# Designing a minibinder for a Bacillus Ger(x)C family protein

Our target is a Ger(x)C family spore germination C-terminal domain-containing protein from Bacillus.

Target sequence: MIEKPKITISPIMSSKPILFNIRVEVQAGINEKIKEISDKELITKTEDIIKLEILKSFEKGIEINADIYKLGESLYRQNPRKWKEEVKTDSFYLNEHSIKNLKVKVNLVNSGKLKNQDGS

Starting minibinder: SNMSFFNFIKQLAGMLSIEFRILLIREITKILEKEVEKTGDEEIKEVVKKLKEEEEKLKKKLQ

Backbone model:
Amino acid sequence: MIEKPKITISPIMSSKPILFNIRVEVQAGINEKIKEISDKELITKTEDIIKLEILKSFEKGIEINADIYKLGESLYRQNPRKWKEEVKTDSFYLNEHSIKNLKVKVNLVNSGKLKNQDGS
Amino acid sequence: SNMSFFNFIKQLAGMLSIEFRILLIREITKILEKEVEKTGDEEIKEVVKKLKEEEEKLKKKLQ
């Protein structure tokens, strides 16, 4: 079972143009068999593939002048004064390098360890 | 059980667009095939079979 991803977008206010760090956290329910199969290799590969899709989708958005992850809105929400200043001076723009660091973390939780919990 | 593991992999892949879903399934299948070569585990072998079937199903959707 996979919960909705938690996405944290952190603008780097000192950069010119403004760059963004992005952290994506995914929680997935597993059973004991998955733990036995060397969950580190499986998790790392999954993280890498999620990261690859995010980067490729962003690049495709840039090609059509779309901010598909709404990085600009995130900057505005977190620092509206900086956002307005950047827009007013035509200094805000995105390109394929706008995501400086992308971290994807997949957390496995044992979904089977409490299967008899609802004995109310 | 091998059904629970297969369903977990499908859910994980379901977060991704179809192109990357196929890629994830292939990479996980490779990891599990190595485990089958080492251990001969029949439950993992069945998961590999089902993952390969799922990959083919997704490839049909992609065309």

Every structure and outcome here comes from a computer prediction, and nothing has been measured in the lab.

## 1. F20H

We begin with F20H in the binder's second helix, and the modelled interaction gets weaker. F20 lies against I49, L52, E53 and K56 on a target helix. With histidine, the binder cannot be placed reliably. A smaller, more polar ring is probably a poorer cover for that partly hydrophobic patch, so the starting design remains the current lead.

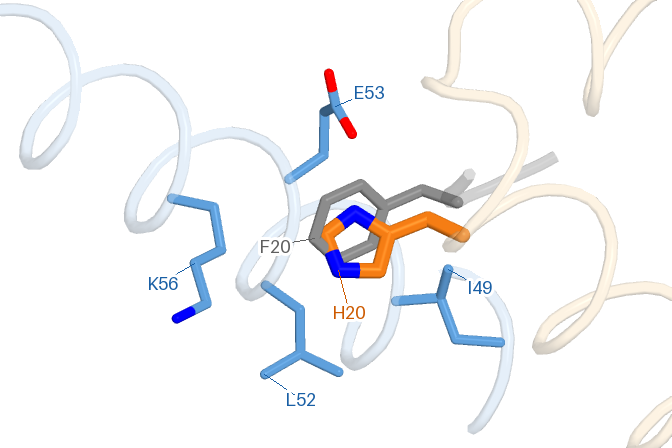
F20H beside target I49, L52, E53 and K56, with the old side chain in gray, the new one in orange and target residues in blue. The close-ups each come from a single predicted structure, whose polar contacts are dashed; the text counts only contacts that most of the models share.

## 2. L12T, S17A and I31V

Together, L12T, S17A and I31V score far below the current lead. Binder L12 normally meets target I2 and T46, S17 hydrogen-bonds to target E53, and I31 rests against target E41 and L42. This variant shrinks two hydrophobic side chains and removes a hydroxyl, and its position on the target becomes uncertain. We cannot tell which mutation matters most, and we keep none.

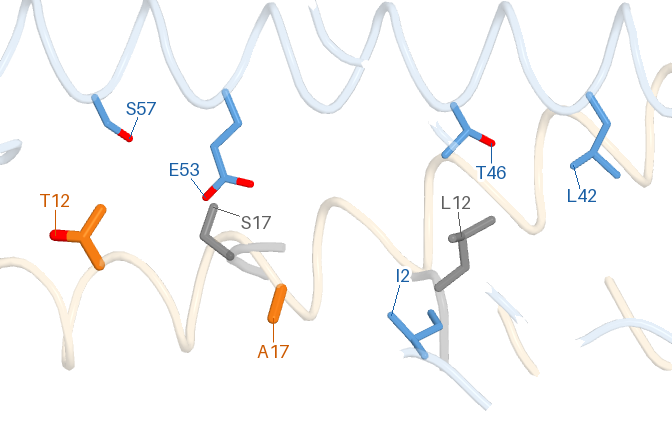
L12T and S17A, with the variant overlaid on the earlier pose, near target I2, T46 and E53.

## 3. I31S

On its own, I31S is predicted to be very harmful. The binder's isoleucine, in helix 2, offers a nonpolar surface to target E41 and L42. Serine is short and polar, and no dependable binding arrangement emerges with it. The likely lesson is that this site needs hydrophobic bulk, so isoleucine stays.

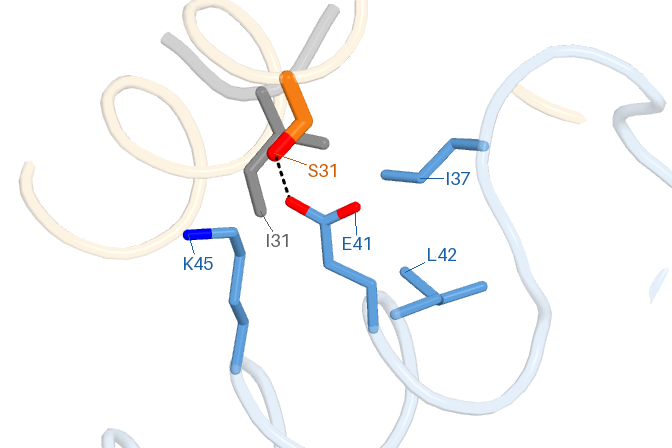
I31S among target I37, E41, L42 and K45.

## 4. E19Q, F20H and E27S

Combining E19Q, F20H and E27S makes the modelled interaction much weaker. Binder E19 only grazes target K60, but F20 covers the patch around target I49, and E27 forms a salt bridge with target K45. The variant has no trustworthy placement to inspect. F20H is already unfavorable alone, and losing two negative charges near target lysines may add to the cost. The current lead stands.

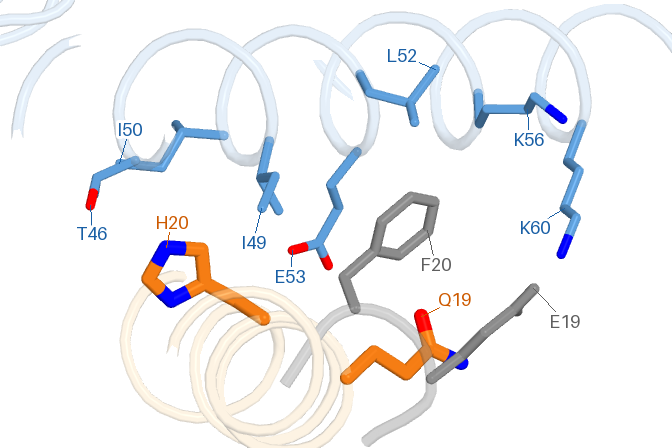
F20H and E19Q, with the variant superimposed on the earlier pose, near target I49, L52, K56 and K60.

## 5. F5L

Now take F5L, in the binder's first helix, which scores far above the current lead. Leucine touches the same target residues as phenylalanine, I34 and I37, so the contacts alone do not explain the gain. Perhaps a smaller, branched side chain settles more comfortably against these isoleucines. This variant becomes the current lead.

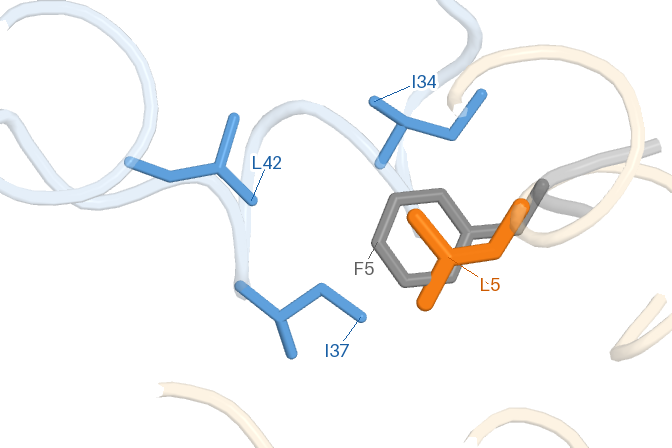
F5L next to target I34, I37 and L42.

## 6. F8Y

One helical turn along, F8Y is expected to hurt badly. The binder's F8 nestles against target A28, I30 and I34, all nonpolar. Tyrosine adds only a hydroxyl, yet the prediction no longer settles on a clear complex. That group may crowd the site or be buried without a hydrogen-bond partner. We keep phenylalanine.

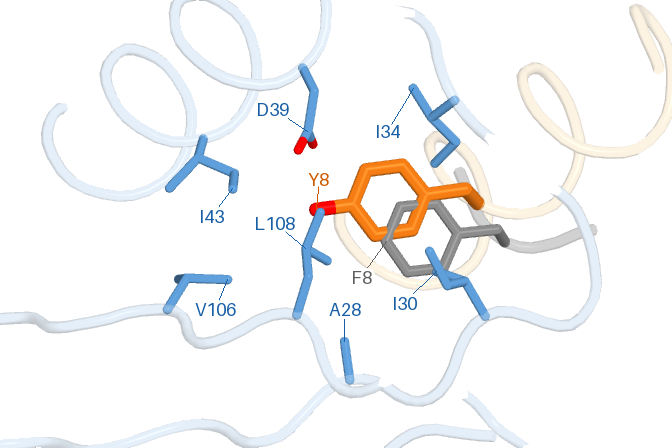
F8Y with target A28, I30, I34 and L108.

## 7. F20Y

The same exchange at another position, F20Y, makes the modelled interaction stronger. The binder's ring still lies against target I49, L52 and E53, though its contact with K56 drops away. No new hydrogen bond accounts for the gain. Given the histidine result, we might infer that this site favors a large aromatic ring, while its charged border tolerates a hydroxyl. Y20 joins the current lead.

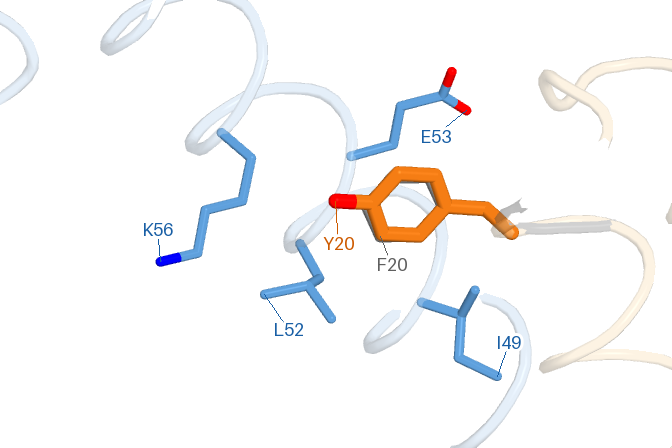
F20Y alongside target I49, L52, E53 and K56.

## 8. M15L and E35R

The pair M15L and E35R is predicted to be helpful. In binder helix 1, L15 keeps methionine's contacts with target I2 and V26 and also reaches P5. In helix 2, E35 merely leans on target I37, whereas R35 hydrogen-bonds to that residue's backbone and forms a salt bridge with target D39. Elsewhere, binder I31 gains target K45, and binder L5 loses target I34.

Either fuller hydrophobic packing or better charge matching could explain the result. We carry both mutations forward.

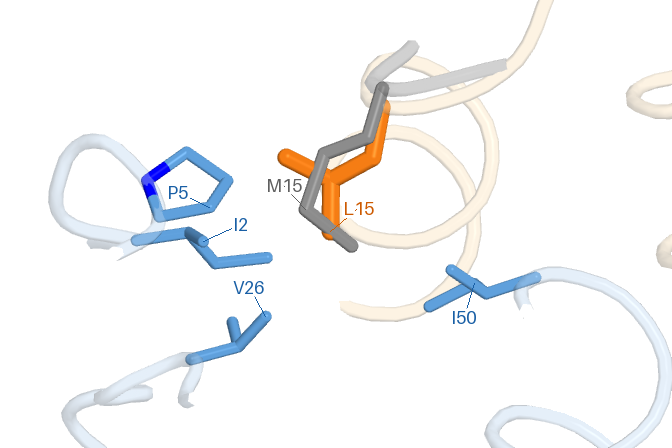
M15L near target I2, P5, V26 and I50.

## 9. Q11N and R26K

With Q11N and R26K, the score is essentially unchanged. Binder Q11 hydrogen-bonds to the backbone of target M1 and contacts I2, while the shorter asparagine only brushes I2. Binder position 26 has no lasting contact with either side chain. The hydrogen bond therefore looks dispensable, but the current lead stays as it is.

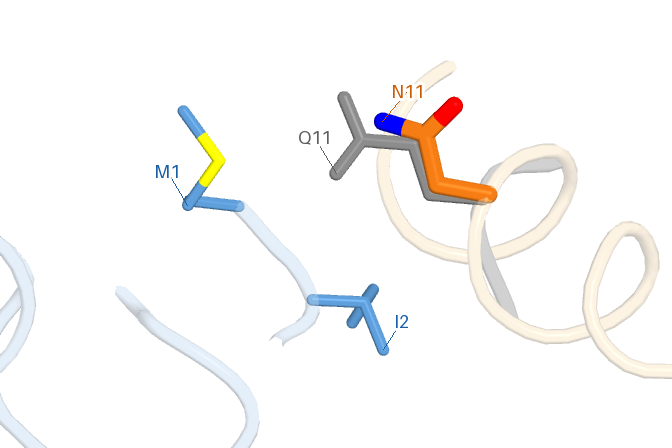
Q11N beside target M1 and I2.

## 10. Q11N, R26K and L62K

Q11N and R26K return with L62K, and the set is predicted to be harmless. Again, binder N11 gives up the bond to target M1, and K26 stays clear of the interface. Position 62, near the end of binder helix 3, does not engage the target as leucine or lysine, which probably explains why a charge is tolerated there. We adopt none of these.

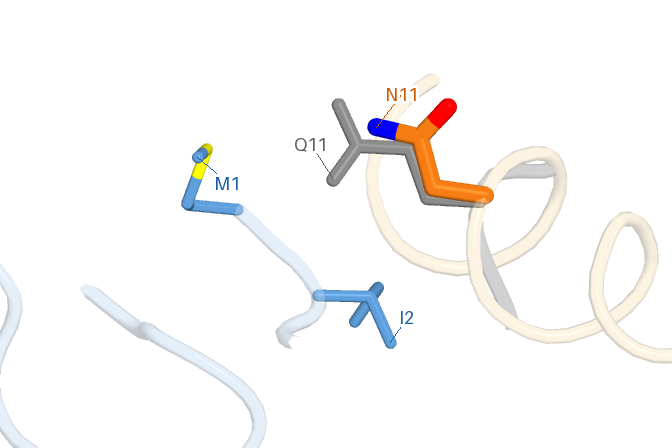
Q11N in this variant, with target M1 and I2.

## 11. S4E, Q11N and I18L

The combination of S4E, Q11N and I18L scores above the current lead. Binder S4 only skims target N31 and I34, but the longer glutamate hydrogen-bonds to N31. Next door, binder L5 regains target I34 and adds K33. N11 once more loses its bond to target M1, and binder position 18 makes no persistent contact before or after.

Better anchoring at the start of helix 1 is a plausible explanation, although no variant isolates S4E. All three mutations enter the current lead.

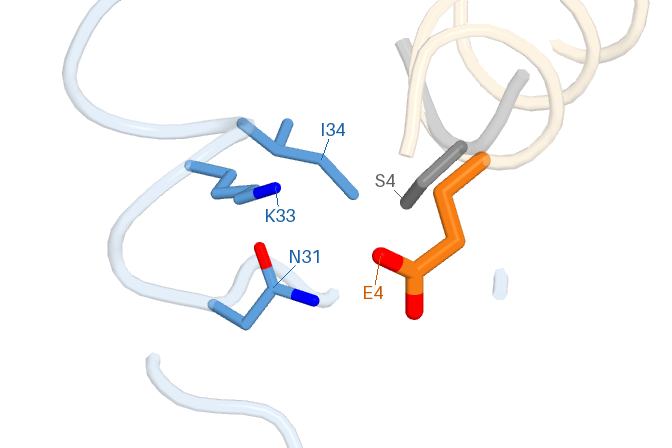
S4E near target N31, K33 and I34.

## 12. S17K

In the loop between the binder's first two helices, S17K makes little difference to the modelled interaction. Serine holds target E53 through both a backbone and a side-chain hydrogen bond. Lysine keeps the backbone bond and lies along E53, without forming a salt bridge. The hydroxyl thus seems replaceable, but with no gain we retain S17.

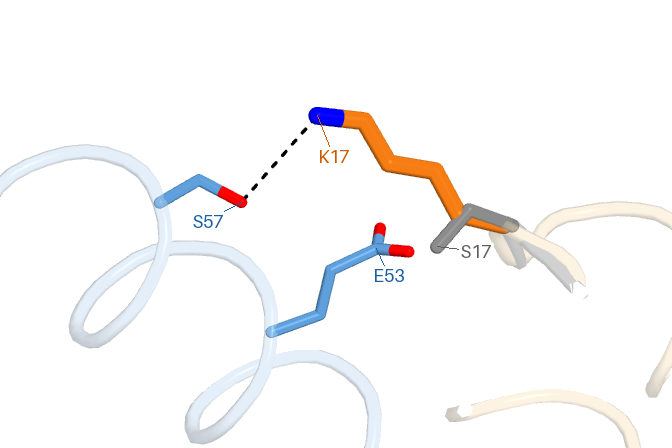
S17K with target E53 and S57.

## 13. R35V

The mutation R35V is expected to hurt. Valine reaches neither target I37 nor D39, so the arginine's packing, backbone hydrogen bond and salt bridge all disappear. Binder L5 also lets go of target K33, and binder I31 of target K45. Both glutamate and valine belong to lower-scoring comparisons here, which suggests that a long, positive side chain suits the site. R35 stays.

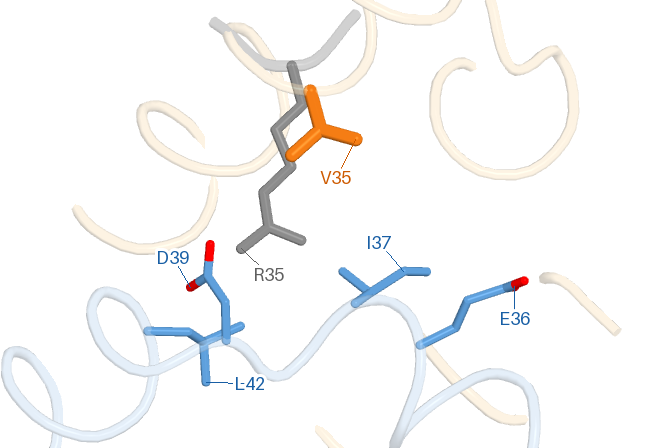
R35V facing target E36, I37, D39 and L42.

## 14. E27I

Replacing a charge in helix 2 with E27I leaves the score about level. The binder loses its salt bridge to target K45, but isoleucine still sits against K45 and I49. Either the bridge contributes little or the extra hydrophobic surface makes up for it. The current lead keeps E27.

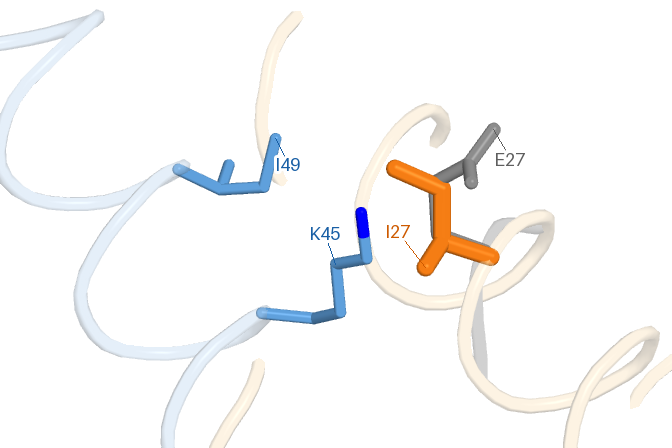
E27I against target K45 and I49.

## 15. L15R and I28Y

When L15R and I28Y come together, the modelled interaction gets far weaker. Binder R15 still touches target I2 and hydrogen-bonds to its backbone, but abandons P5 and V26. Binder Y28 keeps isoleucine's contact with target L42 and adds hydrogen bonds to the L42 backbone and T46. Binder I31 and R35 also reach L42, while L5 loses target K33.

Notice that the new hydrogen bonds do not rescue this variant. A charge at a hydrophobic site may be costly, or the bulky ring may fit poorly; we cannot separate the two. Neither is kept.

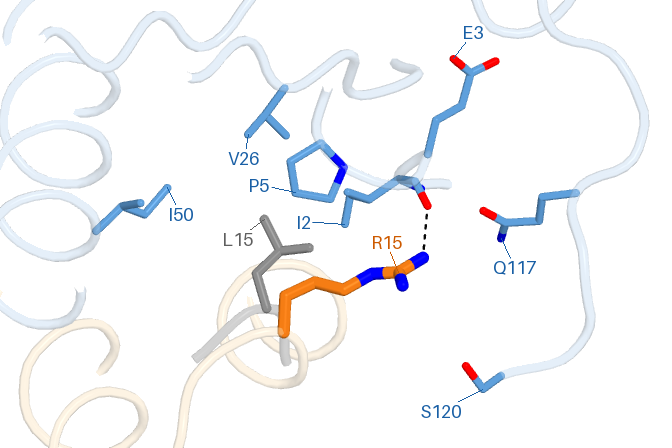
L15R near target I2, E3, P5 and V26.

## 16. L32M

A conservative swap in helix 2, L32M, is predicted to be harmless. The binder's leucine rests on target I37, whereas methionine makes only glancing contact with I37 and L42, and binder I31 slips off target K45. These contacts appear to have some slack. We stay with leucine.

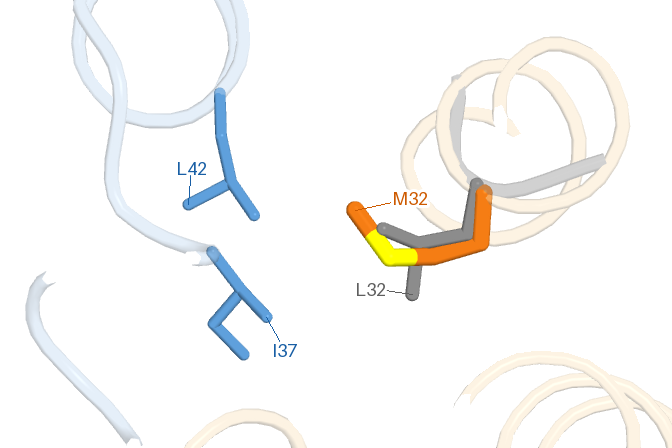
L32M beside target I37 and L42.

## 17. F8L and L16S

A variant carrying F8L and L16S scores below the current lead. Binder F8 spans target I2, A28, I30 and I34; leucine keeps only I30 and picks up L108. In the binder's loop, S16 trades leucine's packing against target I50 and E53 for a hydrogen bond to E53.

Binder L5 also loses target K33 and I34, and Y20 loses I49, although binder I28, I31 and L32 gain contacts around target L42 and K45. Reduced hydrophobic coverage probably explains the decline, but either mutation could be responsible. We drop both.

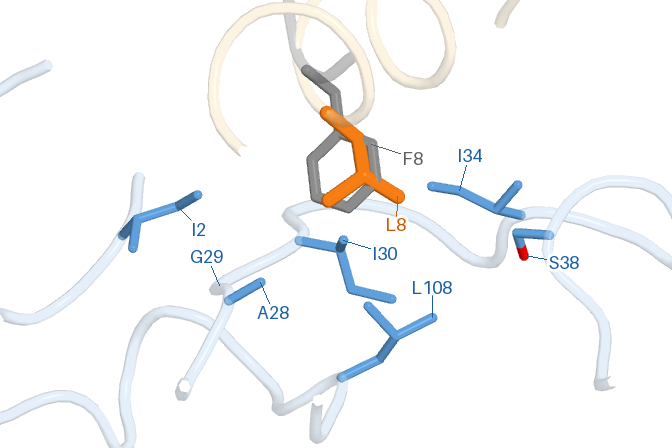
F8L among target I2, A28, I30, I34 and L108.

## 18. L12N

With L12N in helix 1, the modelled interaction weakens sharply. The binder's leucine contacts target I2, but asparagine finds no stable partner, and the whole binder shifts. Binder E4 and L5 lose their hold on target N31, K33 and I34. New contacts from helix 2, including a salt bridge from binder R35 to target E41, do not compensate. L12 seems to help seat the first helix, and we keep it.

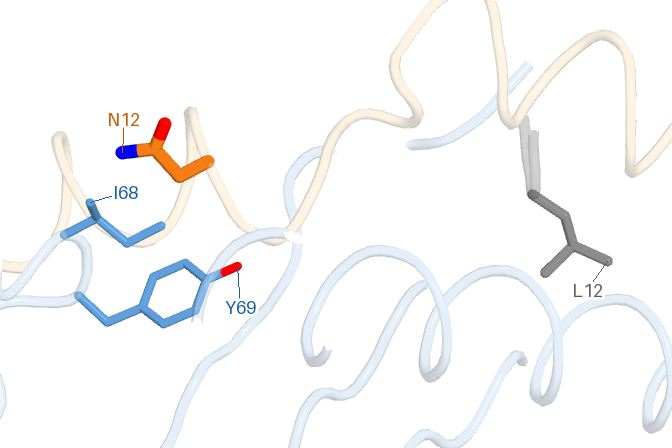
L12N, with the old binder overlaid on the new pose, near target I68 and Y69.

## 19. I9M, Y20F and E43V

Taken together, I9M, Y20F and E43V are predicted to be very harmful. The binder moves: position 9 goes from grazing target I37 to contacting K4 and P5, and the ring at 20 leaves target L52 and E53 for I2 and I50, keeping I49. In binder helix 3, V43 cannot form glutamate's salt bridge with target K33.

Binder E4 and L5 lose target N31, K33 and I34, while L5 and F8 meet target I7 and F8 also reaches Y69. Y20F undoes an earlier gain, but we cannot assign this rearrangement to one mutation. The current lead holds.

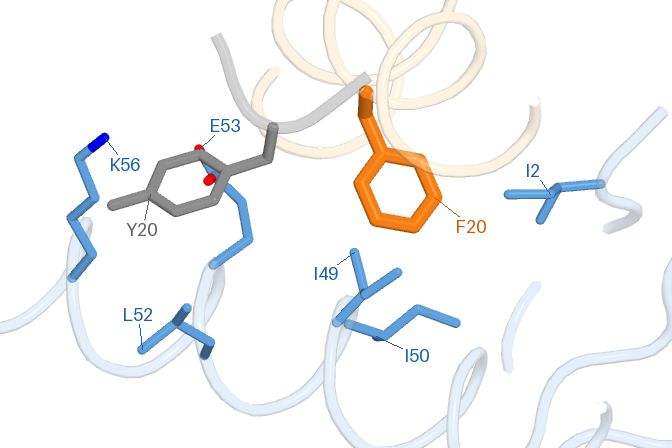
Y20F with target I2, I49, I50, L52 and E53.

## What this target wants from a binder

Our best design is variant 11, carrying S4E, F5L, Q11N, M15L, I18L, F20Y and E35R. It scores far above the start, and its interface is predicted with confidence.

Final sequence: SNMELFNFIKNLAGLLSLEYRILLIREITKILEKRVEKTGDEEIKEVVKKLKEEEEKLKKKLQ

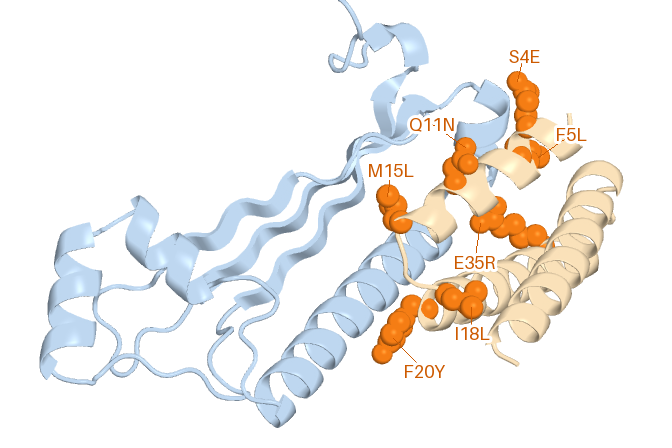
The whole final complex, with the target in pale blue, the binder in pale orange and the side chains that differ from the start as orange spheres.

The predictions favor a hydrophobic face on binder helix 1: leucine at 5 against target I34 and I37, phenylalanine at 8 against A28 and I30, and leucine at 12 against I2. Binder L15 and L16 extend this surface to target P5, V26 and I50, though they are only tested alongside other mutations. On helix 2, the predictions favor a large aromatic at 20, with tyrosine the best tried, and hydrophobic bulk at 31.

Among the polar contacts, binder R35 has the clearest support, reaching target D39 and the I37 backbone. Binder E4 with target N31 and binder E43 with target K33 may also help, and the backbone at binder 17 holds target E53 with either serine or lysine. Binder positions 11, 26, 27, 32 and 62 also appear to allow some freedom.

The predictions argue against tyrosine at binder position 8, asparagine at 12, histidine at 20, serine at 31 and valine at 35. Above all, they favor keeping the target's nonpolar patches covered, even where a polar replacement offers a new hydrogen bond.